Design review of a minibinder against a bacterial acyltransferase

The binder covered a surface of short strands and connecting loops toward the C-terminal end of the target, a bacterial acyltransferase sequence that may represent one domain of the enzyme. The surface offered exposed backbone for strand pairing and several hydrophobic side chains, bordered by polar residues.

Target sequence: MKKIFFLISKVIIPLFYSQKYLTGRWFQYPNVEGYKWCWKAVFLQKILGKNRKVPWPISGQIVVGNKDNIHFDINDLNNFQHYGCYFQNYRGNITLGKGTYIAPNVGIITENHDLLNLDLHQKAQDVVIGEQCWIGMN

Starting binder, 76 residues: HERVEGTARDPDTGERERVEVVIERLSEDRVRQAIFLNGRFIIIIEGPEPRSKQAFFLRVDGRRFHVVVDFNRRAN

Predicted structure:
């Protein structure tokens, strides 16, 4: 049963997600969790269009402002599979260091709205969070 | 708004940095942490209020520092 699921997923899932995100520990048999995440996400994400431009499986309850401005180790793909997180990263780059966990309902924001009503330009910043840190509820 | 200030050292160089964390309660169970380094805005992290200390590393401008925030310290 599990092996058949893995083989079918390995053929079909790459039709919807970029292959580079379908690698690593979550996609190496006997671990099938990566493909489970893909099947949970694919209909809402790729058919109904929620987070369609994001090339990795992501929960419909998670928001990414700019997919090109968030960077993470593929073995930490689990950070995008739960719920309630939002990455408001339109102008700033966020790197999640290896082993960093972002708990549910955590927001990470690269702009300070209090500074936007001044005639000041804030440069985009590269912020690395981690490594091996737990952000949010324990 | 509660404001927590501290001095942190770059663990690699020992240089002193002034780290400010401005804490704002968003709702009954959510808090916002706005992090400033030497007066410059760095990042906002918000979410459910931690029950104890929250500690993590940030790297900005090639420098790394350890942020520790202790929540819910009332009469203690």

All structures and changes in binding described here came from computation, not experiment.

In the starting model, the binder's fifth strand paired with the target backbone through I44 and E46, which met target I109 and G107. Its sixth strand did the same through F57 and R59, which met target G130 and V128. Each candidate carried one or more replacements in the binder and was compared with the reference, the best design up to that point, initially the starting binder.

1. After I43L, the predicted interface was much less stable. Binder I43, in the fifth strand, had rested against target I108 and V127, whereas the leucine variant could not be placed on the target with confidence. Leucine is just as hydrophobic but branches farther from the backbone, so fit in this setting may have depended on shape. The starting binder remained the reference.

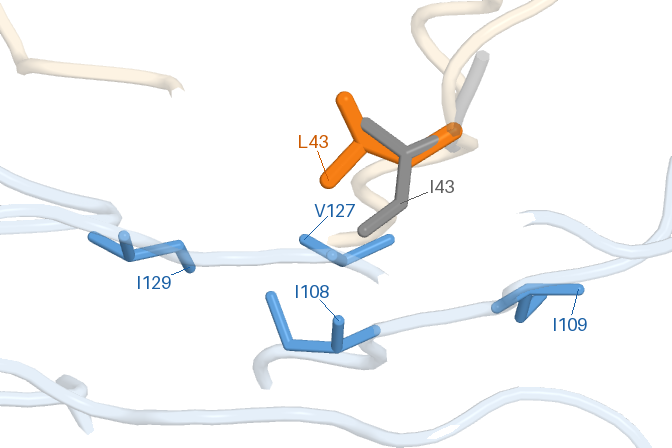
Binder replacement I43L near target I108, I109, V127 and I129, with the old side chain gray, the new one orange and target residues blue. Throughout, dashed lines are the polar contacts of just the one model drawn; only those that persist from model to model count as bonds in the text.

2. Q33S+F41L+G47Q likely disfavored complex formation by a wide margin. Binder Q33, in the fourth strand, had made no lasting target contact, and G47 had only grazed target N105 and V106. Binder F41 had lain across the target loop T110, E111 and N112, with a backbone hydrogen bond to target Q125. Removing that ring was a plausible cost, but no reliable complex emerged and the replacements could not be judged separately. None was kept.

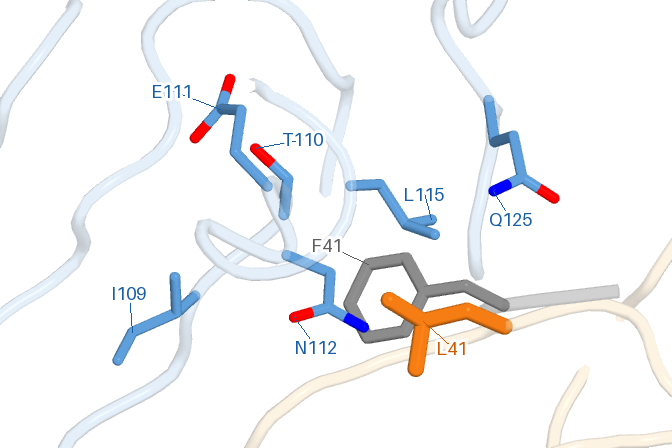
F41L, with the variant laid onto the earlier pose, beside target T110, E111, N112 and Q125.

3. For R59M, the prediction was that binding deteriorated sharply. Binder R59, in the sixth strand, had formed a backbone hydrogen bond with target V128 and leaned on that residue, and methionine did the same. The contacts therefore did not explain the result. Loss of the positive charge might have mattered, although no charged partner was evident on the target. Arginine stayed.

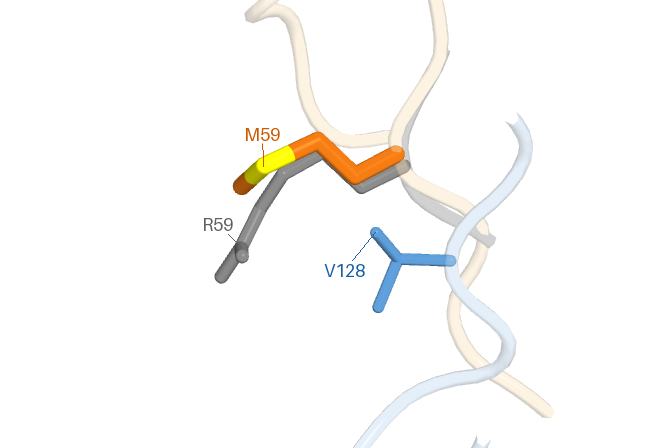
R59M beside target V128.

4. With E24A+F41L+G47Q, the complex was expected to be far less stable. Binder position 24 held no steady target contact before or after, and Q47 merely brushed target N105, V106 and G136. Binder L41 still reached target N112 but lost the packing on T110 and E111 and the backbone bond to Q125. Elsewhere, binder I42, E46 and L58 stopped packing against target V127, G107 and I129, respectively. Leucine seemed too small to span the loop as the flat ring had, though its share of the loss was not isolated. The reference was unchanged.

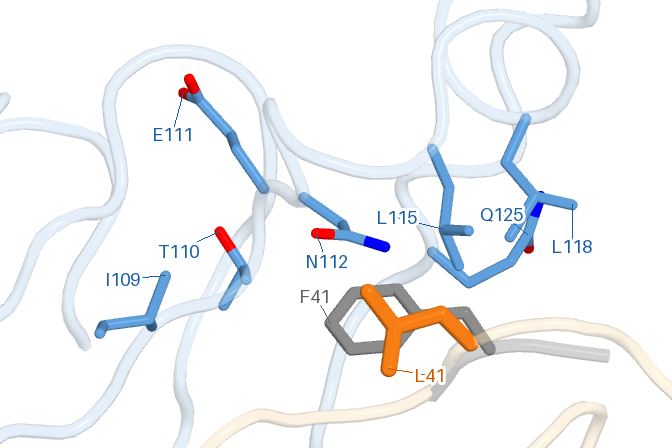
F41L near target T110, E111, N112, L115 and Q125.

5. The modelled interface after E46Y+P48N+V60R was much less stable. Binder E46 had hydrogen-bonded to target Y86 and nestled against Y86, G107 and I109. Binder P48 had covered target N105 and M137, and V60 had touched target V127. The candidate removed a carboxylate, loosened a rigid proline position and put a charge beside a hydrophobic residue. Any of these could have contributed, and there was no trustworthy arrangement to inspect. The candidate was dropped.

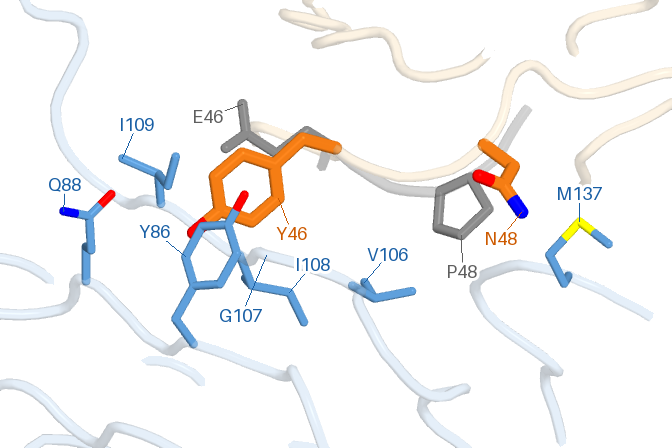
E46Y and P48N, with the variant laid onto the earlier pose, near target Y86, G107, I109 and M137.

6. E46F+Q54R+F57Y was predicted to disfavor complex formation strongly. Phenylalanine could not reproduce the side-chain hydrogen bond from binder E46 to target Y86. In the sixth strand, binder Q54 had bonded to the backbone of target G136, while F57 had paired with target G130 and sat against C133. Both received larger side chains. The model found no convincing placement, leaving the responsible change unknown, and the reference stood.

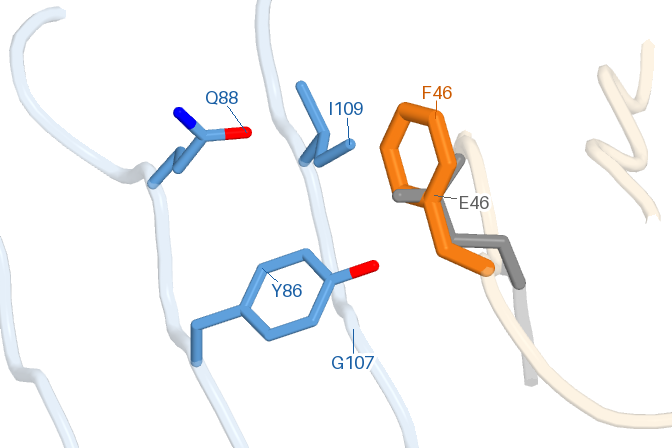
E46F, with the variant laid onto the earlier pose, near target Y86, Q88, G107 and I109.

7. For I44N+R59M+V60M, computed binding deteriorated greatly. Binder I44 had both paired with the backbone of target I109 and packed against it, and asparagine is more polar and less inclined to form a strand. The other replacements altered the binder residues facing target V128 and V127. No dependable complex was obtained. Since R59M had been very costly alone, this result said little about I44N or V60M, and nothing was carried forward.

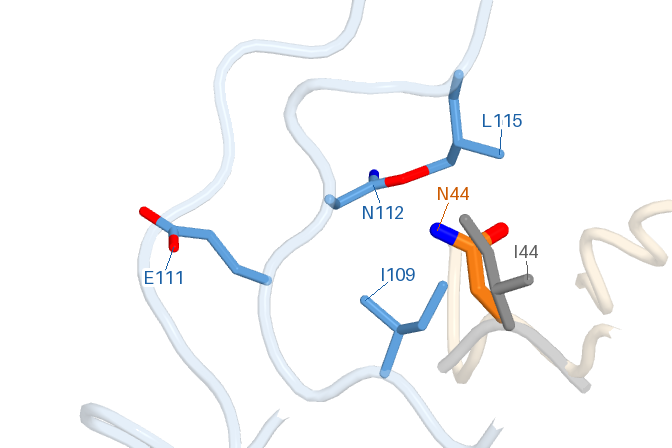
I44N near target I109, E111, N112 and L115.

8. Had the binder acquired I42H+G47L+R59I, the expected complex would have been much less stable. A polar ring replaced binder I42, which had rested on target V127, and leucine added bulk at position 47 near target N105 and V106. Isoleucine suits strands, but like methionine it removed the charge at binder position 59, opposite target V128. The binder's position on the target became uncertain, so these remained possible causes only. The reference stayed in place.

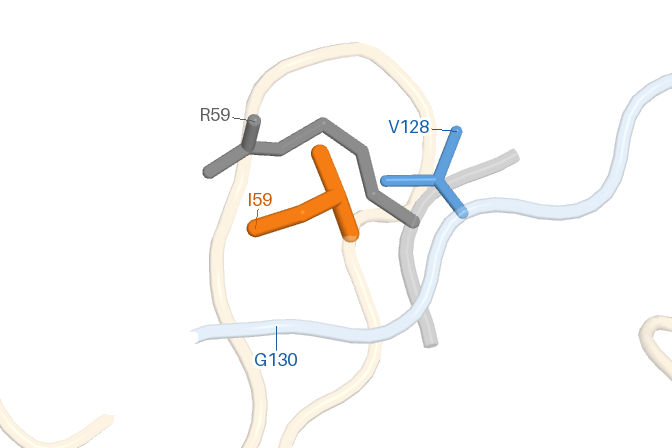
R59I beside target V128 and G130.

9. After E5A+I43L+G47Q, the predicted interface was more stable. Binder position 5, in a loop, had no regular target contact in either form. Binder L43 packed against target I108 and I129, where isoleucine had met I108 and V127, and Q47 gave a hydrogen bond to the backbone of target G136 that glycine could not supply. Binder I42, I44 and L58 gained packing on target Q125, N112 and V127, respectively, while E46 lost its packing on target G107. I43L had fared badly alone, and G47Q had appeared in poorly performing combinations, so the benefit apparently depended on context and could not be credited to any one change. All three replacements entered the new reference.

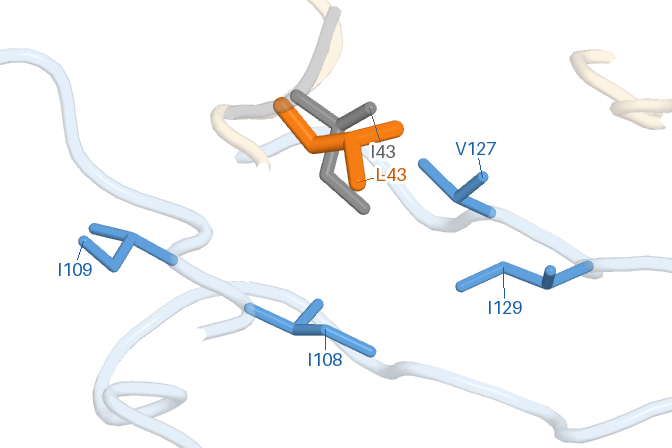
I43L near target I108, I109, V127 and I129.

10. R51Y likely left complex formation about unaffected. Neither arginine nor tyrosine at this binder loop position kept in contact with the target. The hydrogen bond to target G136 passed from binder Q47 to Q54, and binder F57 gained packing on target G130, while binder L58 and V60 lost contact with target V127 and Q125. These shifts may have offset one another. The reference kept R51.

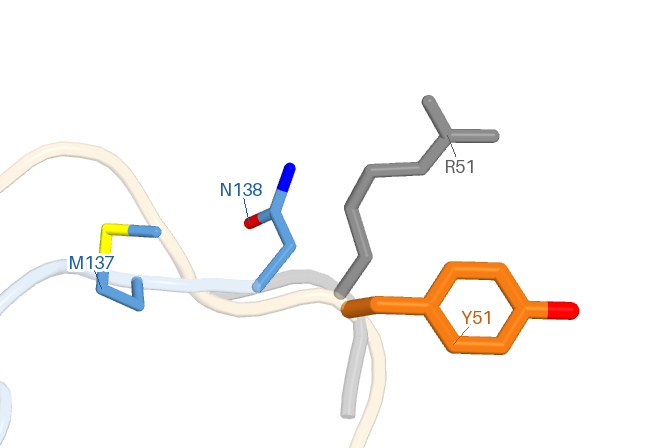
R51Y near target M137 and N138.

11. For F41L+E46Y+F57T, the prediction was a steep deterioration in binding. Binder L41 again touched only N112 of the target loop. Binder Y46 preserved the backbone pairing with target G107 and the packing on Y86 and I109, but its side chain made no hydrogen bond to Y86, and the bond from binder R30 to Y86 also disappeared. Binder T57 still paired with target G130 but no longer covered C133, and binder L58 left target V127. Backbone pairing at these positions thus seemed insufficient without the side-chain contacts, although the individual costs were unresolved. The candidate was set aside.

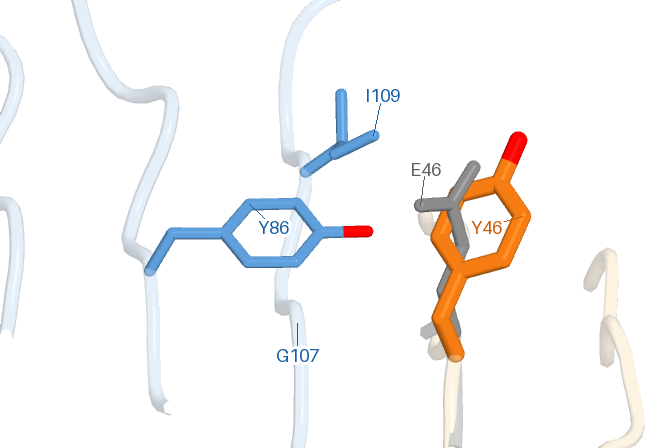
E46Y beside target Y86, G107 and I109.

12. With P50L, the complex was expected to be about as stable as before. Proline in this binder loop had made no persistent contact, whereas leucine reached target G136 and M137. Binder R32 gained a salt bridge to target D114, binder S52 bonded to target N138, and Q54 took over the G136 bond from Q47. Binder L58 and V60 both lost their packing on target V127. The extra contacts brought no clear net benefit, and P50L was not adopted.

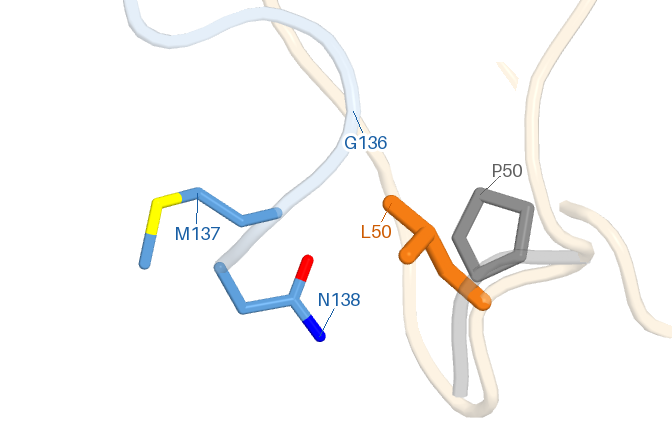
P50L near target G136, M137 and N138.

13. The computed interface after P48G was less stable. Binder P48, in the fifth strand, had lain against target N105, while glycine only skimmed target M137. Binder I45 and L58 lost packing on target I135 and V127, although binder F41 gained target L115 and Q54 bonded to target G136. Proline supplies both a small packing surface and a constrained backbone, and losing either could have accounted for the decline. P48 was retained.

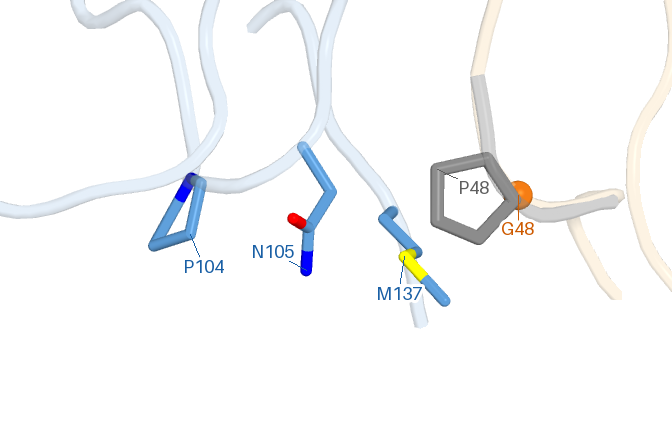
P48G near target P104, N105 and M137.

14. G6A likely favored complex formation. Binder position 6, in the second strand, had no steady target contact as either glycine or alanine. Elsewhere, the backbones of binder F41 and R51 gained hydrogen bonds to target Q122 and N138, and Q54 replaced Q47 as the partner of target G136. Binder L58 and V60 lost their packing on target V127. The effect appeared indirect, perhaps because alanine restricted a flexible point in the strand and steadied the fold. G6A joined the earlier replacements in the new reference.

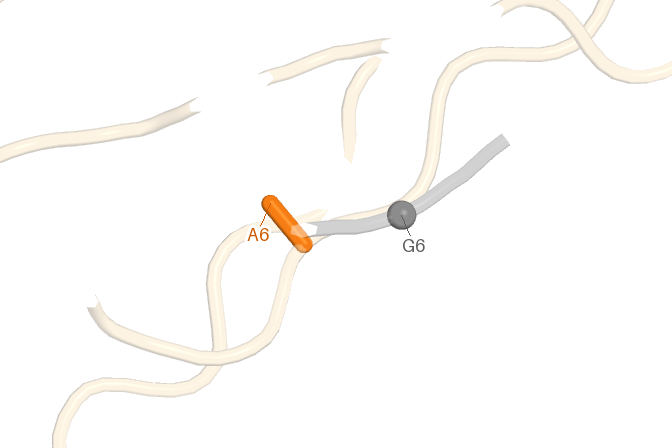
G6A, with the old binder laid onto the new pose and no target residue close enough to be drawn.

15. For H1F+F57L+R59P, modelled binding deteriorated severely. Binder H1 had hardly reached target L115, but F57 had packed against target G130 and C133, and F57 and R59 had both paired with the target backbone. Leucine removed the ring at position 57. Proline lacks a backbone amide hydrogen and fits poorly within a paired strand, making R59P a reasonable suspect, but no credible complex was available to confirm it. The reference was kept.

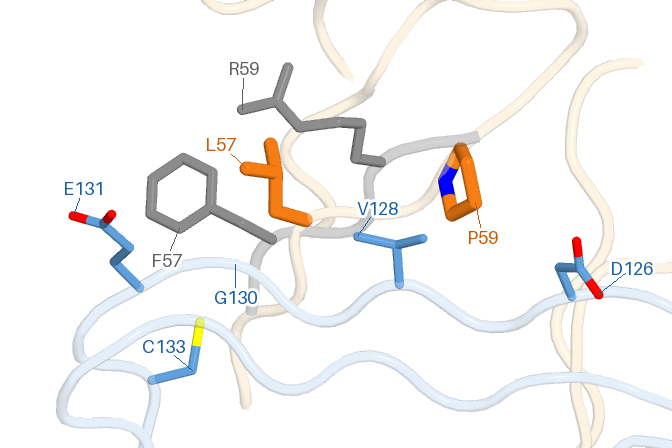
F57L and R59P near target V128, G130, E131 and C133.

16. Had the binder acquired Q54W, the predicted complex would have been far less stable. Tryptophan packed against target I135 but gave up glutamine's hydrogen bond to the backbone of target G136. Binder Q47 resumed bonding to G136, yet binder F41, R51 and F56 lost their respective contacts with target Q122, N138 and C133. Because G136 still had a partner, disturbance by the bulky ring seemed a better explanation than the missing bond alone. Glutamine stayed.

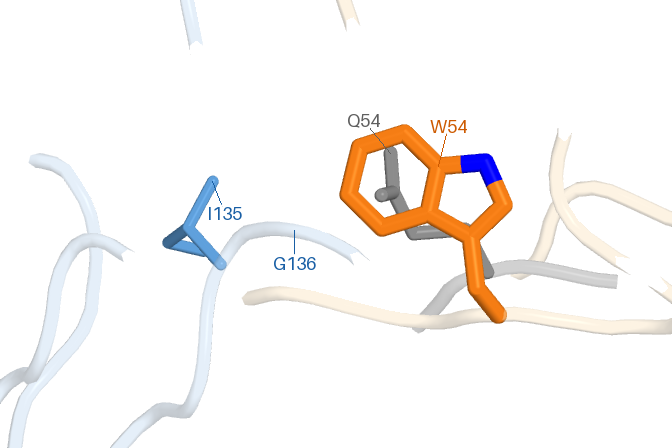
Q54W beside target I135 and G136.

17. After R51T, the modelled interface was about as stable as before. Binder R51 had packed against target N138 and bonded to it through the backbone, while threonine held no lasting contact. The bonds from binder F41 to target Q122 and from Q54 to target G136 also vanished, and binder E24 approached the like-charged target D114. The contacts did not explain why so little changed, but suggested that these peripheral bonds were individually dispensable. The reference kept R51.

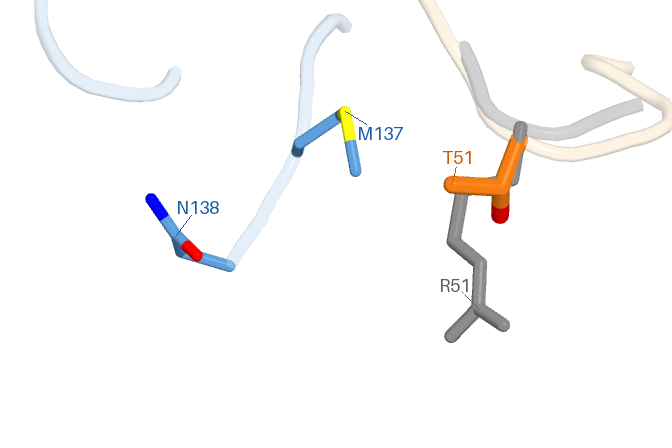
R51T near target M137 and N138.

The best design overall was candidate 14, carrying E5A+G6A+I43L+G47Q. It was predicted to bind better than the starting binder, and its interface was modelled with confidence.

Final binder sequence: HERVAATARDPDTGERERVEVVIERLSEDRVRQAIFLNGRFILIIEQPEPRSKQAFFLRVDGRRFHVVVDFNRRAN

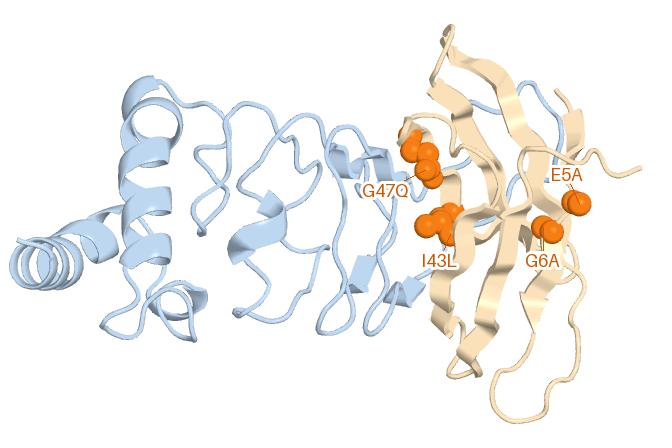
The whole final complex, with the target pale blue, the binder pale orange and side chains that differ from the start shown as orange spheres.

The predictions favored a binder that paired two strands with this target, placing binder positions 44 and 46 against target I109 and G107, and positions 57 and 59 against target G130 and V128. Hydrophobic side chains accompanied that pairing: binder I42 on target V127, I44 on I109, F56 on C133 and I135, and L58 on I129. The preferred designs also kept aromatic rings at binder 41, over target T110 to N112, and at binder 57, over target C133, with E46 and R30 bonding to target Y86. Those preferences were inferred from contacts and combined replacements, not from single changes.

Single replacements supported arginine over methionine at binder 59, proline over glycine at 48, glutamine over tryptophan at 54, and alanine over glycine at 6, away from the interface. Leucine at 43 was favored only when it came with A5 and Q47, while loop positions 50 and 51 tolerated the changes tried without predicted gain. On balance, the predictions favored avoiding smaller side chains at binder 41 and 57, aromatic rings at 46, great bulk at 54, and proline or uncharged hydrophobic residues at 59.